# Shaping a minibinder against a Fluviicola acetyltransferase

A phenylalanine on a target loop is the landmark of this site, its ring lying between two helices of the starting binder. The target is a GCN5-related N-acetyltransferase from Fluviicola, and the binder is a 91-residue minibinder. All structures here are computed, as is every verdict on whether a replacement strengthens, weakens or preserves binding.

Target sequence: MNQNQVNIRKYEAADHNACMDAFKTNVPKYFTLEEVNEYEQFLAKLDNPEVLDNPLYYVMELENKFIGCGGIGEKEGIDGIPSITFVWGMVHNESHKKGFGEQLLQFRLGEIKLHFPTKKVILDTTQFSYTFFAKYGFKTLKITENGYGEGMHRYDMVLDESSKS

Starting binder: DDDDDEDDALMRALRRFMMELDEFGGGFFDDEEDFESFMKFLRRLAKRARRRNAAARRSMREQLREMSKAPFLTDSQRRRLLEMADELADR

Predicted starting complex, target first:
Amino acid sequence: MNQNQVNIRKYEAADHNACMDAFKTNVPKYFTLEEVNEYEQFLAKLDNPEVLDNPLYYVMELENKFIGCGGIGEKEGIDGIPSITFVWGMVHNESHKKGFGEQLLQFRLGEIKLHFPTKKVILDTTQFSYTFFAKYGFKTLKITENGYGEGMHRYDMVLDESSKS
Amino acid sequence: DDDDDEDDALMRALRRFMMELDEFGGGFFDDEEDFESFMKFLRRLAKRARRRNAAARRSMREQLREMSKAPFLTDSQRRRLLEMADELADR
């Protein structure tokens, strides 16, 4: 019985309410009400078949139960070059302990290699978490002391080129 | 005010870090030294809140208590966050 096996698939319009429910379990803890509206507008664009340049978005399920979602999109890097990054990743509050976020991260890295094999993959994070992303092949390009405010440093990171297309 | 804007940016960044923690679980704190560094940062924020006003102290206490509910924390880590929150109530 493969009870720890997640299924990750492309987001479909039928997933809208499950994604919004998962997002709302993180409000007010992590998101503002403005961010709730921003996320719903993001999903509305994904739901509209007339919108042709949407980011790629995915849903993660375990035994047909929604447990998380997240996607990949474009972002301008510190060098001014359009690059790929992670967008709107979340795991349902009841599912946080099971390594599902890491599985979704690894899946998204694979999708980036498939769809954007020549683009840089970037993120920014803190001094508390950059070592985690280093385990998945990210290296630090730049550290900005107090980049998020006093005592919270910004680590701009890029996926190592050995992670080939 | 610029100082209020910087405080808001710092709290947004802290919330963003907490979201990464929830998404990726306890993997961030595999090294206990990383947790200690985070606690040192939180203690600085708590001292800042104590010096500002009662509303800042209450807000920081509430955030520490919410952080303590994260399911990936060890019992020891959870207790240390709650102890810090309790110290704000006394001051």
């Amino acid at each position: 019985m493969n009870q720890n096996q997640v299924n990750i698939r492309k987001y479909e319009a039928a997933d809208h309410n499950a994604c919004m429910d998962a997002f709302k379990t993180n409000v007010p803890k992590y998101f503002t009400l403005e961010e709730v509206n921003e996320y719903e507008q993001f999903l509305a664009k994904l739901d509209n078949p007339e919108v042709l340049d949407n980011p790629l978005y995915y849903v993660m399920e375990l035994e047909n139960k929604f447990i998380g979602c997240g996607g990949i999109g474009e972002k301008e890097g510190i060098d001014g070059i359009p690059s790929i990054t992670f967008v709107w990743g979340m795991v349902h509050n009841e599912s946080h302990k099971k390594g599902f976020g890491e599985q979704l991260l690894q899946f998204r890295l694979g999708e980036i290699k498939l769809h954007f094999p020549t683009k840089k993959v970037i993120l920014d994070t803190t001094q508390f978490s950059y070592t985690f992303f280093a385990k998945y092949g990210f290296k630090t390009l730049k550290i900005t002391e107090n980049g998020y405010g006093e005592g919270m440093h910004r680590y701009d990171m890029v996926l190592d080129e050995s992670s080939k297309s | 005010d610029d100082d209020d804007d910087e405080d808001d940016a710092l709290m947004r960044a802290l919330r963003r870090f907490m979201m990464e923690l929830d998404e990726f679980g306890g993997g961030f704190f595999d090294d206990e030294e990383d947790f200690e560094s985070f606690m040192k940062f939180l203690r600085r924020l708590a001292k800042r809140a104590r010096r500002r006003n009662a509303a800042a102290r209450r807000s920081m206490r509430e955030q520490l208590r919410e952080m303590s509910k994260a399911p990936f924390l060890t019992d020891s880590q959870r207790r240390r966050l709650l102890e810090m929150a309790d110290e704000l109530a006394d001051r």

Each candidate makes replacements in the parent, meaning the best binder so far, and is compared with it.

## The end of helix 1 and the aromatic contacts

Glu6Asp + Gly25Leu is expected to bind about as well as the parent, which stays. Binder position 6 trades a marginal contact with target Glu150 for one with Tyr148. In the loop after helix 1, Leu25 reaches target Lys97 and Lys98, where glycine had no steady partner. Binder Glu23 loses its salt bridge to target Arg108, so gains and losses may cancel.

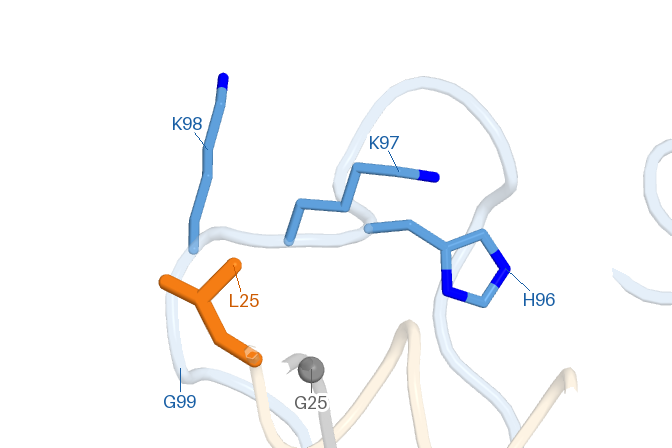
Gly25Leu beside target His96, Lys97, Lys98 and Gly99, with the old side chain gray, the new one orange and target residues blue. Only one of the repeated predictions is pictured each time, with dashes for its possible hydrogen bonds; the discussion ignores those that don't recur across predictions.

Leu14Met + Phe17Tyr + Glu23Val + Phe38Leu is expected to be a far weaker binder, and cannot be placed reliably on the target. In the parent, Leu14 touches target Met152, Phe17 and Phe38 meet the landmark Phe128, and Glu23 pairs with Arg108. Any of these disturbances could be responsible.

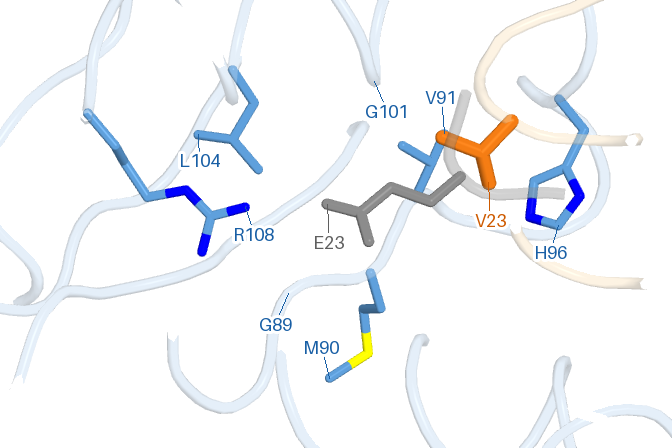
Glu23Val with target Gly89, Met90, Val91 and Arg108.

With Phe41Val + Pro71Leu, predicted binding again falls sharply and the pose is uncertain. Phe41, on helix 2, had covered target Phe128, Gly151 and Met152, while loop residue Pro71 touched Lys97. Valine may be too short to span that patch, though the proline's loss could also matter.

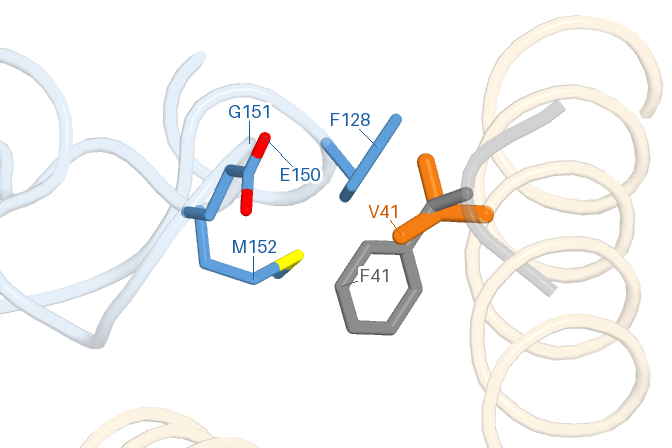
Phe41Val with target Phe128, Glu150, Gly151 and Met152.

Phe28Trp + Phe38Lys should also be a much weaker binder, with no dependable pose. The parent's loop residue Phe28 rests against target Ser129 and Phe132, and its Phe38 against Phe128. Tryptophan may crowd the first spot, and lysine brings charge to the second.

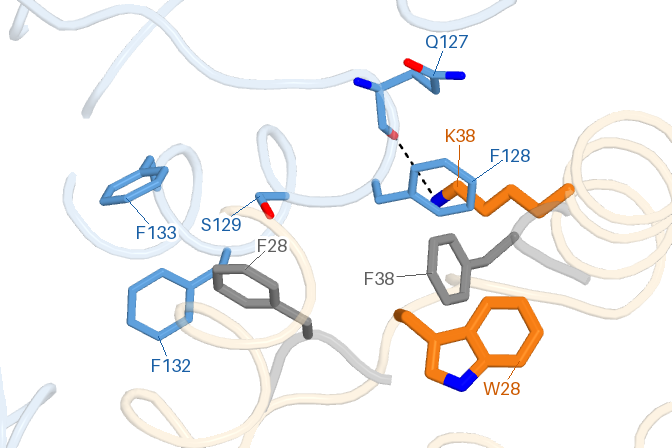
Phe28Trp + Phe38Lys with target Phe128, Ser129, Phe132 and Phe133.

## Along helix 1

Met19Leu + Asp22His is expected to be a far stronger binder and becomes the parent. Leu19 keeps methionine's contact with target Phe31 but leaves Tyr30. Asp22 had bonded to target Lys29 and Tyr30, whereas His22 lies against Val27 and His96, making a backbone hydrogen bond with the latter. Binder Arg12 and Arg15 gain salt bridges to target Glu38 and Glu35, respectively. The helix may sit better overall, but neither replacement can claim the credit alone.

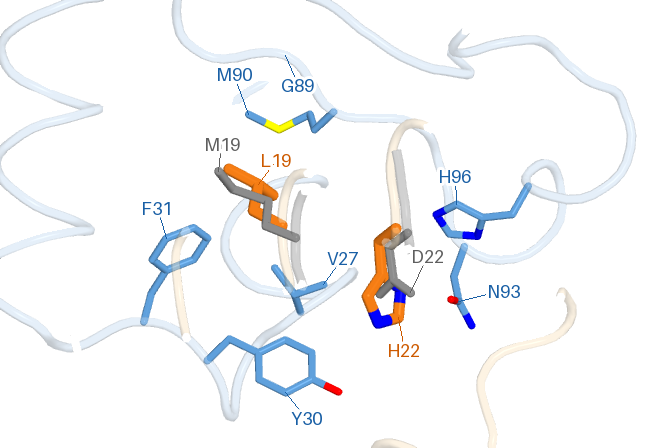
Met19Leu + Asp22His with target Val27, Tyr30, Phe31 and His96.

Asp8Asn + Ala9Arg + Leu10Val + Gly27Ser is expected to be a stronger binder still, and all four replacements carry forward. Position 8 has no steady target contact before or after. Arg9 lies against target Tyr148, which alanine only grazed, and Val10 keeps Gly149 while giving up Met152. In the loop, Ser27 turns glycine's faint contacts into a hydrogen bond to target Glu102 and a firmer contact with Phe132. The added reach at 9 and the hydroxyl at 27 are plausible contributors.

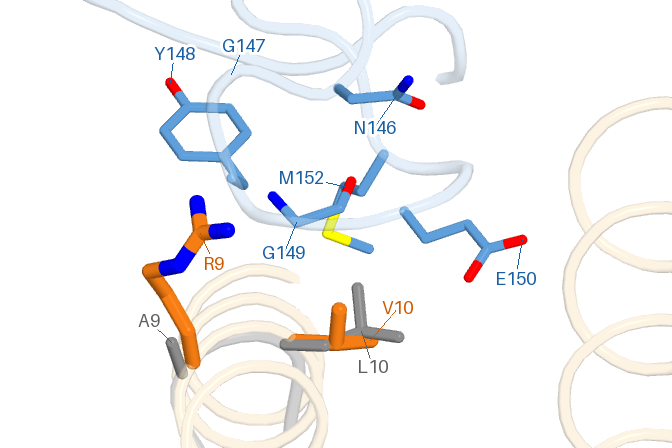
Ala9Arg + Leu10Val with target Tyr148, Gly149, Glu150 and Met152.

## Around the target's His96

For Glu23Gln + Gly25Leu, the expectation is a much weaker binder. Neutral Gln23 hydrogen-bonds to the backbone of target Val91 but gives up the Arg108 salt bridge. Leu25 spreads across target Lys97 to Gly99, where glycine merely brushed His96. Binder Arg15 also loses its pairing with target Glu35, so the new contacts may come at the price of a shifted helix.

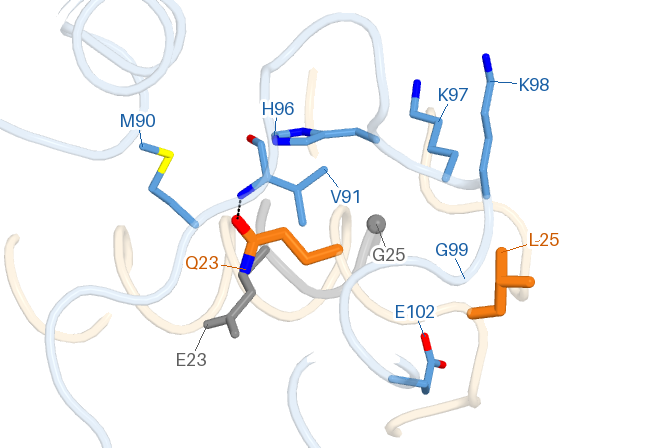
Glu23Gln + Gly25Leu with target Met90, Val91, His96, Lys97 and Glu102.

Gly25Leu + Phe72Gln likewise brings a large predicted drop. Leu25 now contacts target His96 and Lys97, while Gln72 abandons the phenylalanine's contact with His96 and only skims Lys97. Binder Leu19, which in this parent sits against target Phe23, Val27 and Trp88, loses Phe23 and Trp88. Leu25 was tolerated in the starting design, so its effect may depend on the parent or the accompanying replacement.

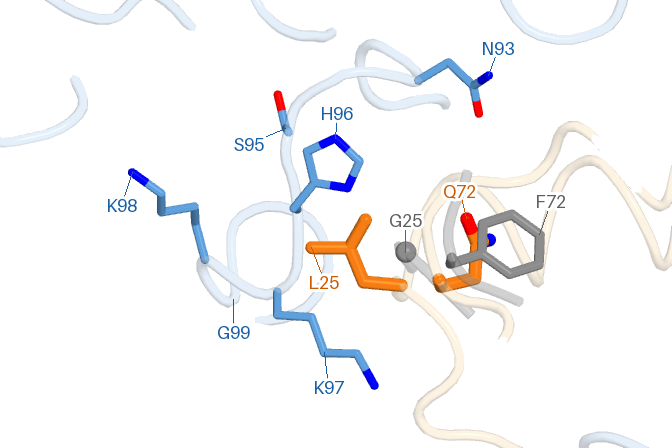
Gly25Leu + Phe72Gln with target Asn93, His96, Lys97 and Lys98.

## The nonpolar positions of helix 1

Arg9Asn + Leu14Arg + Leu19Val + Glu66Ala is expected to be a far weaker binder. Asn9 hardly reaches target Tyr148, Arg14 loses leucine's contact with Met152, and Val19 exchanges Phe23, Val27 and Trp88 for Phe31. On helix 3, Ala66 still meets target Lys29 and Tyr30. Poorer nonpolar packing along helix 1 is a likely cause.

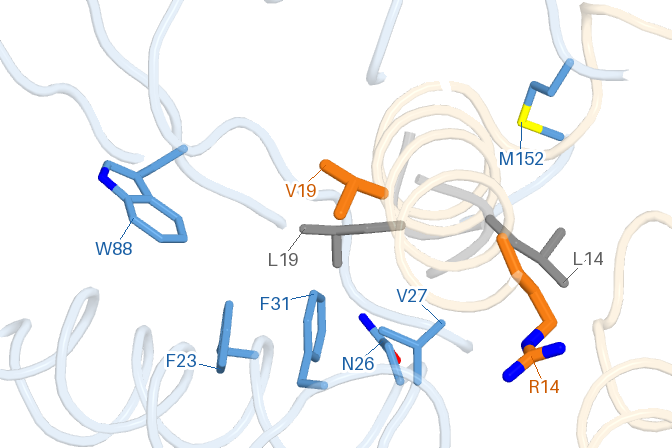
Leu14Arg + Leu19Val with target Phe23, Val27, Phe31, Trp88 and Met152.

Arg9Lys + Val10Asp + Leu19Pro + Phe24Pro is predicted to bind much more weakly, and its placement is doubtful. The parent's Arg9 and Val10 meet target Tyr148 and Gly149, and its Phe24 nestles among Leu105, Phe132 and Phe133. Proline lacks the amide hydrogen a helix needs, so prolines at 19 and 24 probably distort helix 1 as well as removing large nonpolar side chains.

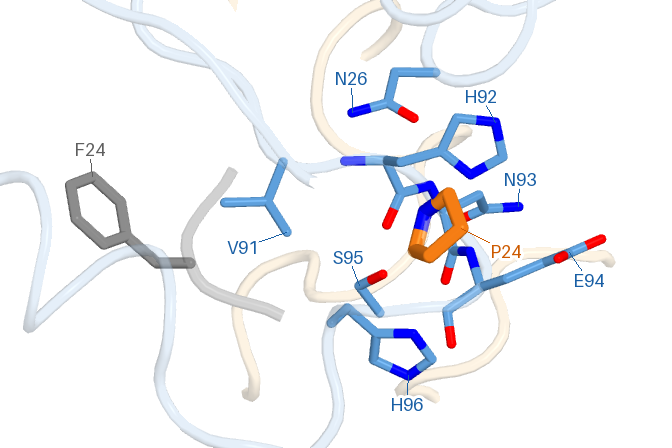
Phe24Pro, with the variant laid onto the earlier design's pose, near target Asn26 and Val91 to His96.

## Charge pairs and the Phe128 patch

A weaker binder is expected from Arg16Met + Glu23Met + Asp31Met + Phe41Ile. Met16 touches target Thr125 and Tyr148 but cannot keep arginine's salt bridge to Asp124. Met23 similarly adds contact with target Val91 and loses Arg108. Loop residue Met31, previously out of contact, grazes target Phe128, while Ile41 retains Phe128 and Met152 but misses Gly151. The extra nonpolar contact apparently fails to repay the lost charge pairs.

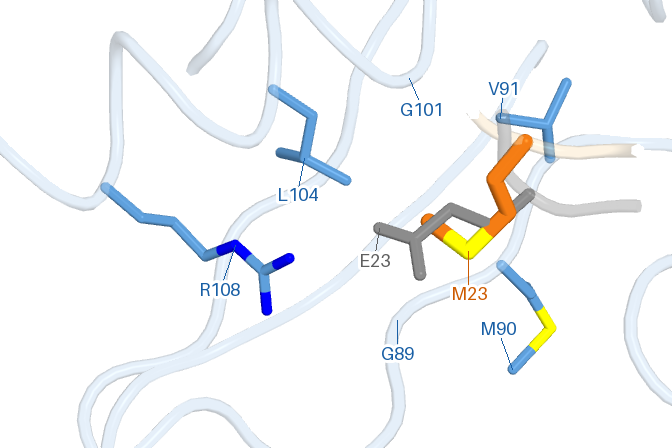
Glu23Met with target Gly89, Met90, Val91 and Arg108.

Ala13Gly + Glu23Met + Phe41Tyr + Gln63Leu should be a far weaker binder. Gly13 loosens the contact with target Tyr148 and may destabilize the helix. Met23 again forfeits target Arg108, and Leu63 on helix 3 loses Tyr30. Tyr41 keeps the phenylalanine's contacts and adds a hydrogen bond to the backbone of target Glu150, so its contacts do not explain the decline.

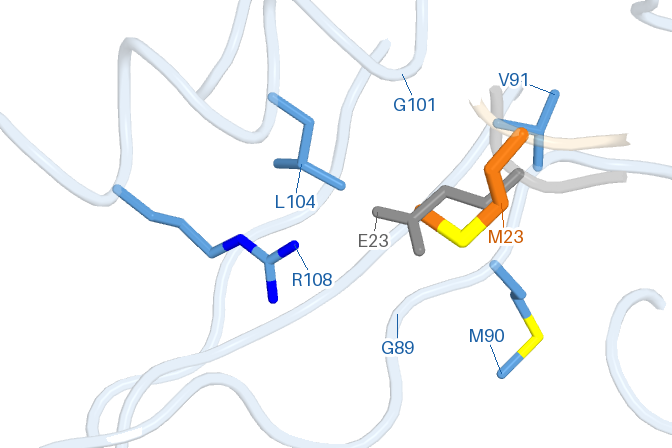
Glu23Met with target Met90, Val91, Gly101 and Arg108.

Phe17Trp + Gly25Val + Asp34Glu + Phe72Met is also expected to bind far more weakly. Trp17 keeps target Phe128 and adds hydrogen bonds to Thr126 and Ser129, and Val25 presses closer to His96. However, the longer Glu34 on helix 2 loses aspartate's hydrogen bond to target Thr131 and its contact with Phe128, while Met72 lets go of His96. Those losses may outweigh the new bonds.

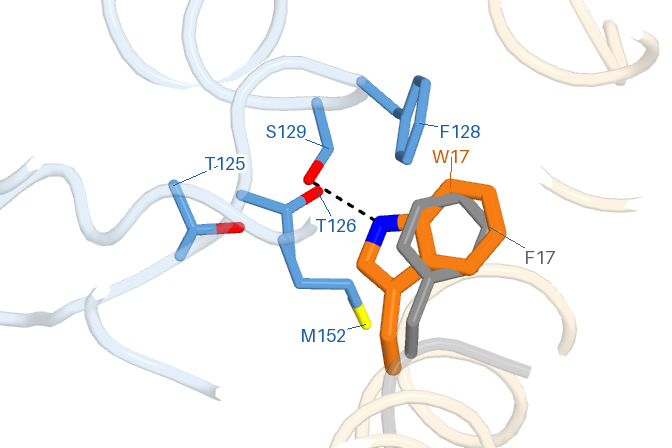
Phe17Trp with target Thr125, Thr126, Phe128 and Ser129.

Ser27Phe + Phe41Leu comes out as a much weaker binder in the prediction. Phe27 contacts target Ser129 and Phe132 but has no hydroxyl to offer Glu102. Leu41, like isoleucine, holds target Phe128 and Met152 without Gly151. A flat ring may suit that glycine better, although the two replacements cannot be separated.

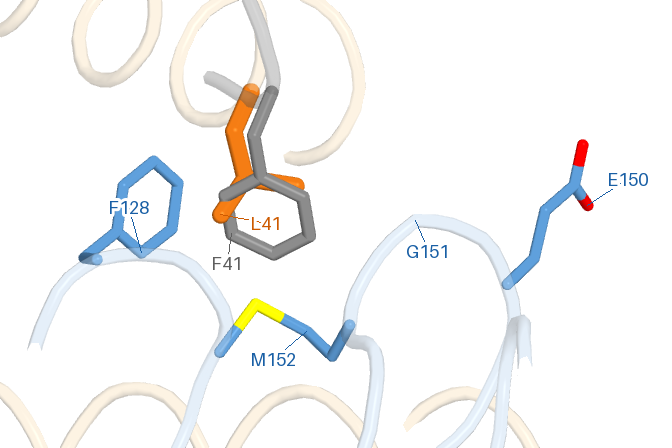
Phe41Leu with target Phe128, Glu150, Gly151 and Met152.

## The edges of the interface

Glu20Asn + Gly25Ser + Ser37Gly + Pro71Lys is expected to be a much weaker binder. Position 20 in helix 1 stays in marginal contact, and Ser25 gains hydrogen bonds to target Glu102. Gly37 on helix 2 recedes from target Phe128, and Lys71 trades Asn93 and His96 for Lys97. Binder Arg12 also loses its salt bridge to target Glu38, suggesting effects well beyond the replaced positions.

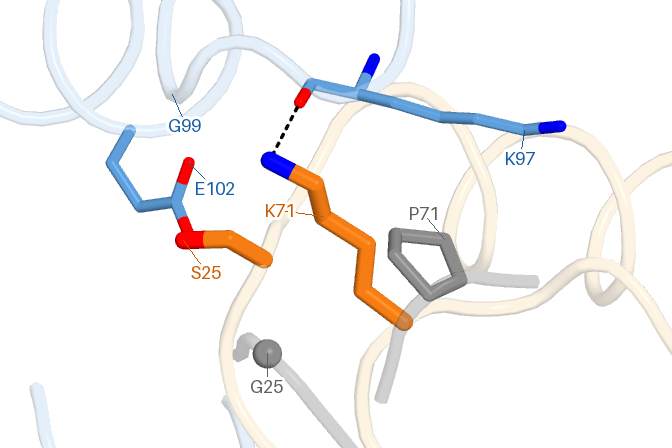
Gly25Ser + Pro71Lys near target Lys97, Gly99 and Glu102, with the old binder laid onto the new pose.

Glu6Val + Leu14Phe gives what is expected to be a weaker binder. Phe14 meets target Met152 just as leucine did. Val6 relieves the like-charge approach to target Glu150, but loses the hydrogen bond to its backbone and all steady contact. That bond may be worth the repulsion, or the larger Phe14 may fit less well.

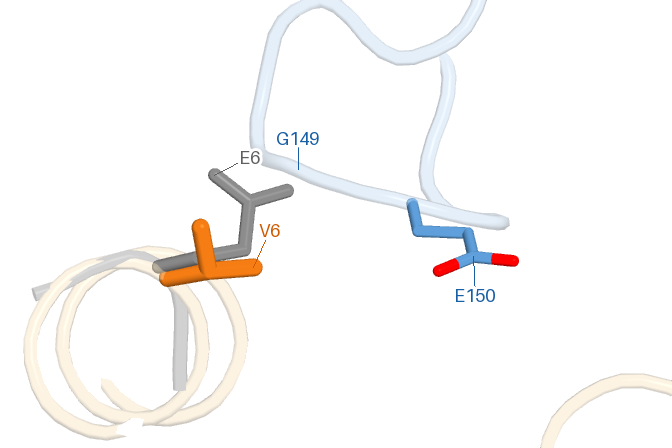
Glu6Val with target Gly149 and Glu150.

## The whole interface

The best design overall carries Asp8Asn + Ala9Arg + Leu10Val + Met19Leu + Asp22His + Gly27Ser. It is expected to be a far stronger binder than the start, and its interface is modelled with confidence.

Final binder: DDDDDEDNRVMRALRRFMLELHEFGGSFFDDEEDFESFMKFLRRLAKRARRRNAAARRSMREQLREMSKAPFLTDSQRRRLLEMADELADR

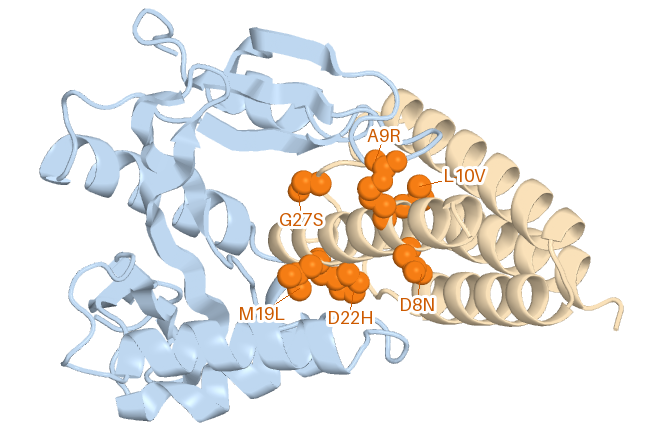
The final complex, with the target pale blue, the binder pale orange and side chains that differ from the start as orange spheres.

The predictions favor a nonpolar center, though every candidate changes several positions, making individual preferences inferences. Binder Phe17, Phe38 and Phe41 gather around target Phe128, while Phe24 and Phe28 cover Phe132 and Phe133. Leucine suits position 19, against target Phe23, Val27 and Trp88, and position 14, against Met152. Its arrival at 19 comes with histidine at 22, which finally rests against target Asn26.

Around that center, the predictions favor matched charges: binder Arg12 and Arg15 facing the target's Glu35 and Glu38 patch, Arg16 facing Asp124, and Glu23 facing Arg108. Short polar side chains suit binder positions 27 and 34, bonding to target Glu102 and Thr131, while Arg9 and Ala13 cover Tyr148.

They disfavor proline or added glycine in the binding helices, smaller or charged substitutes for the central nonpolar residues, and exchanging salt bridges for nonpolar contact. Glycine remains the safest choice at binder position 25, where side chains add contacts but never accompany a predicted gain.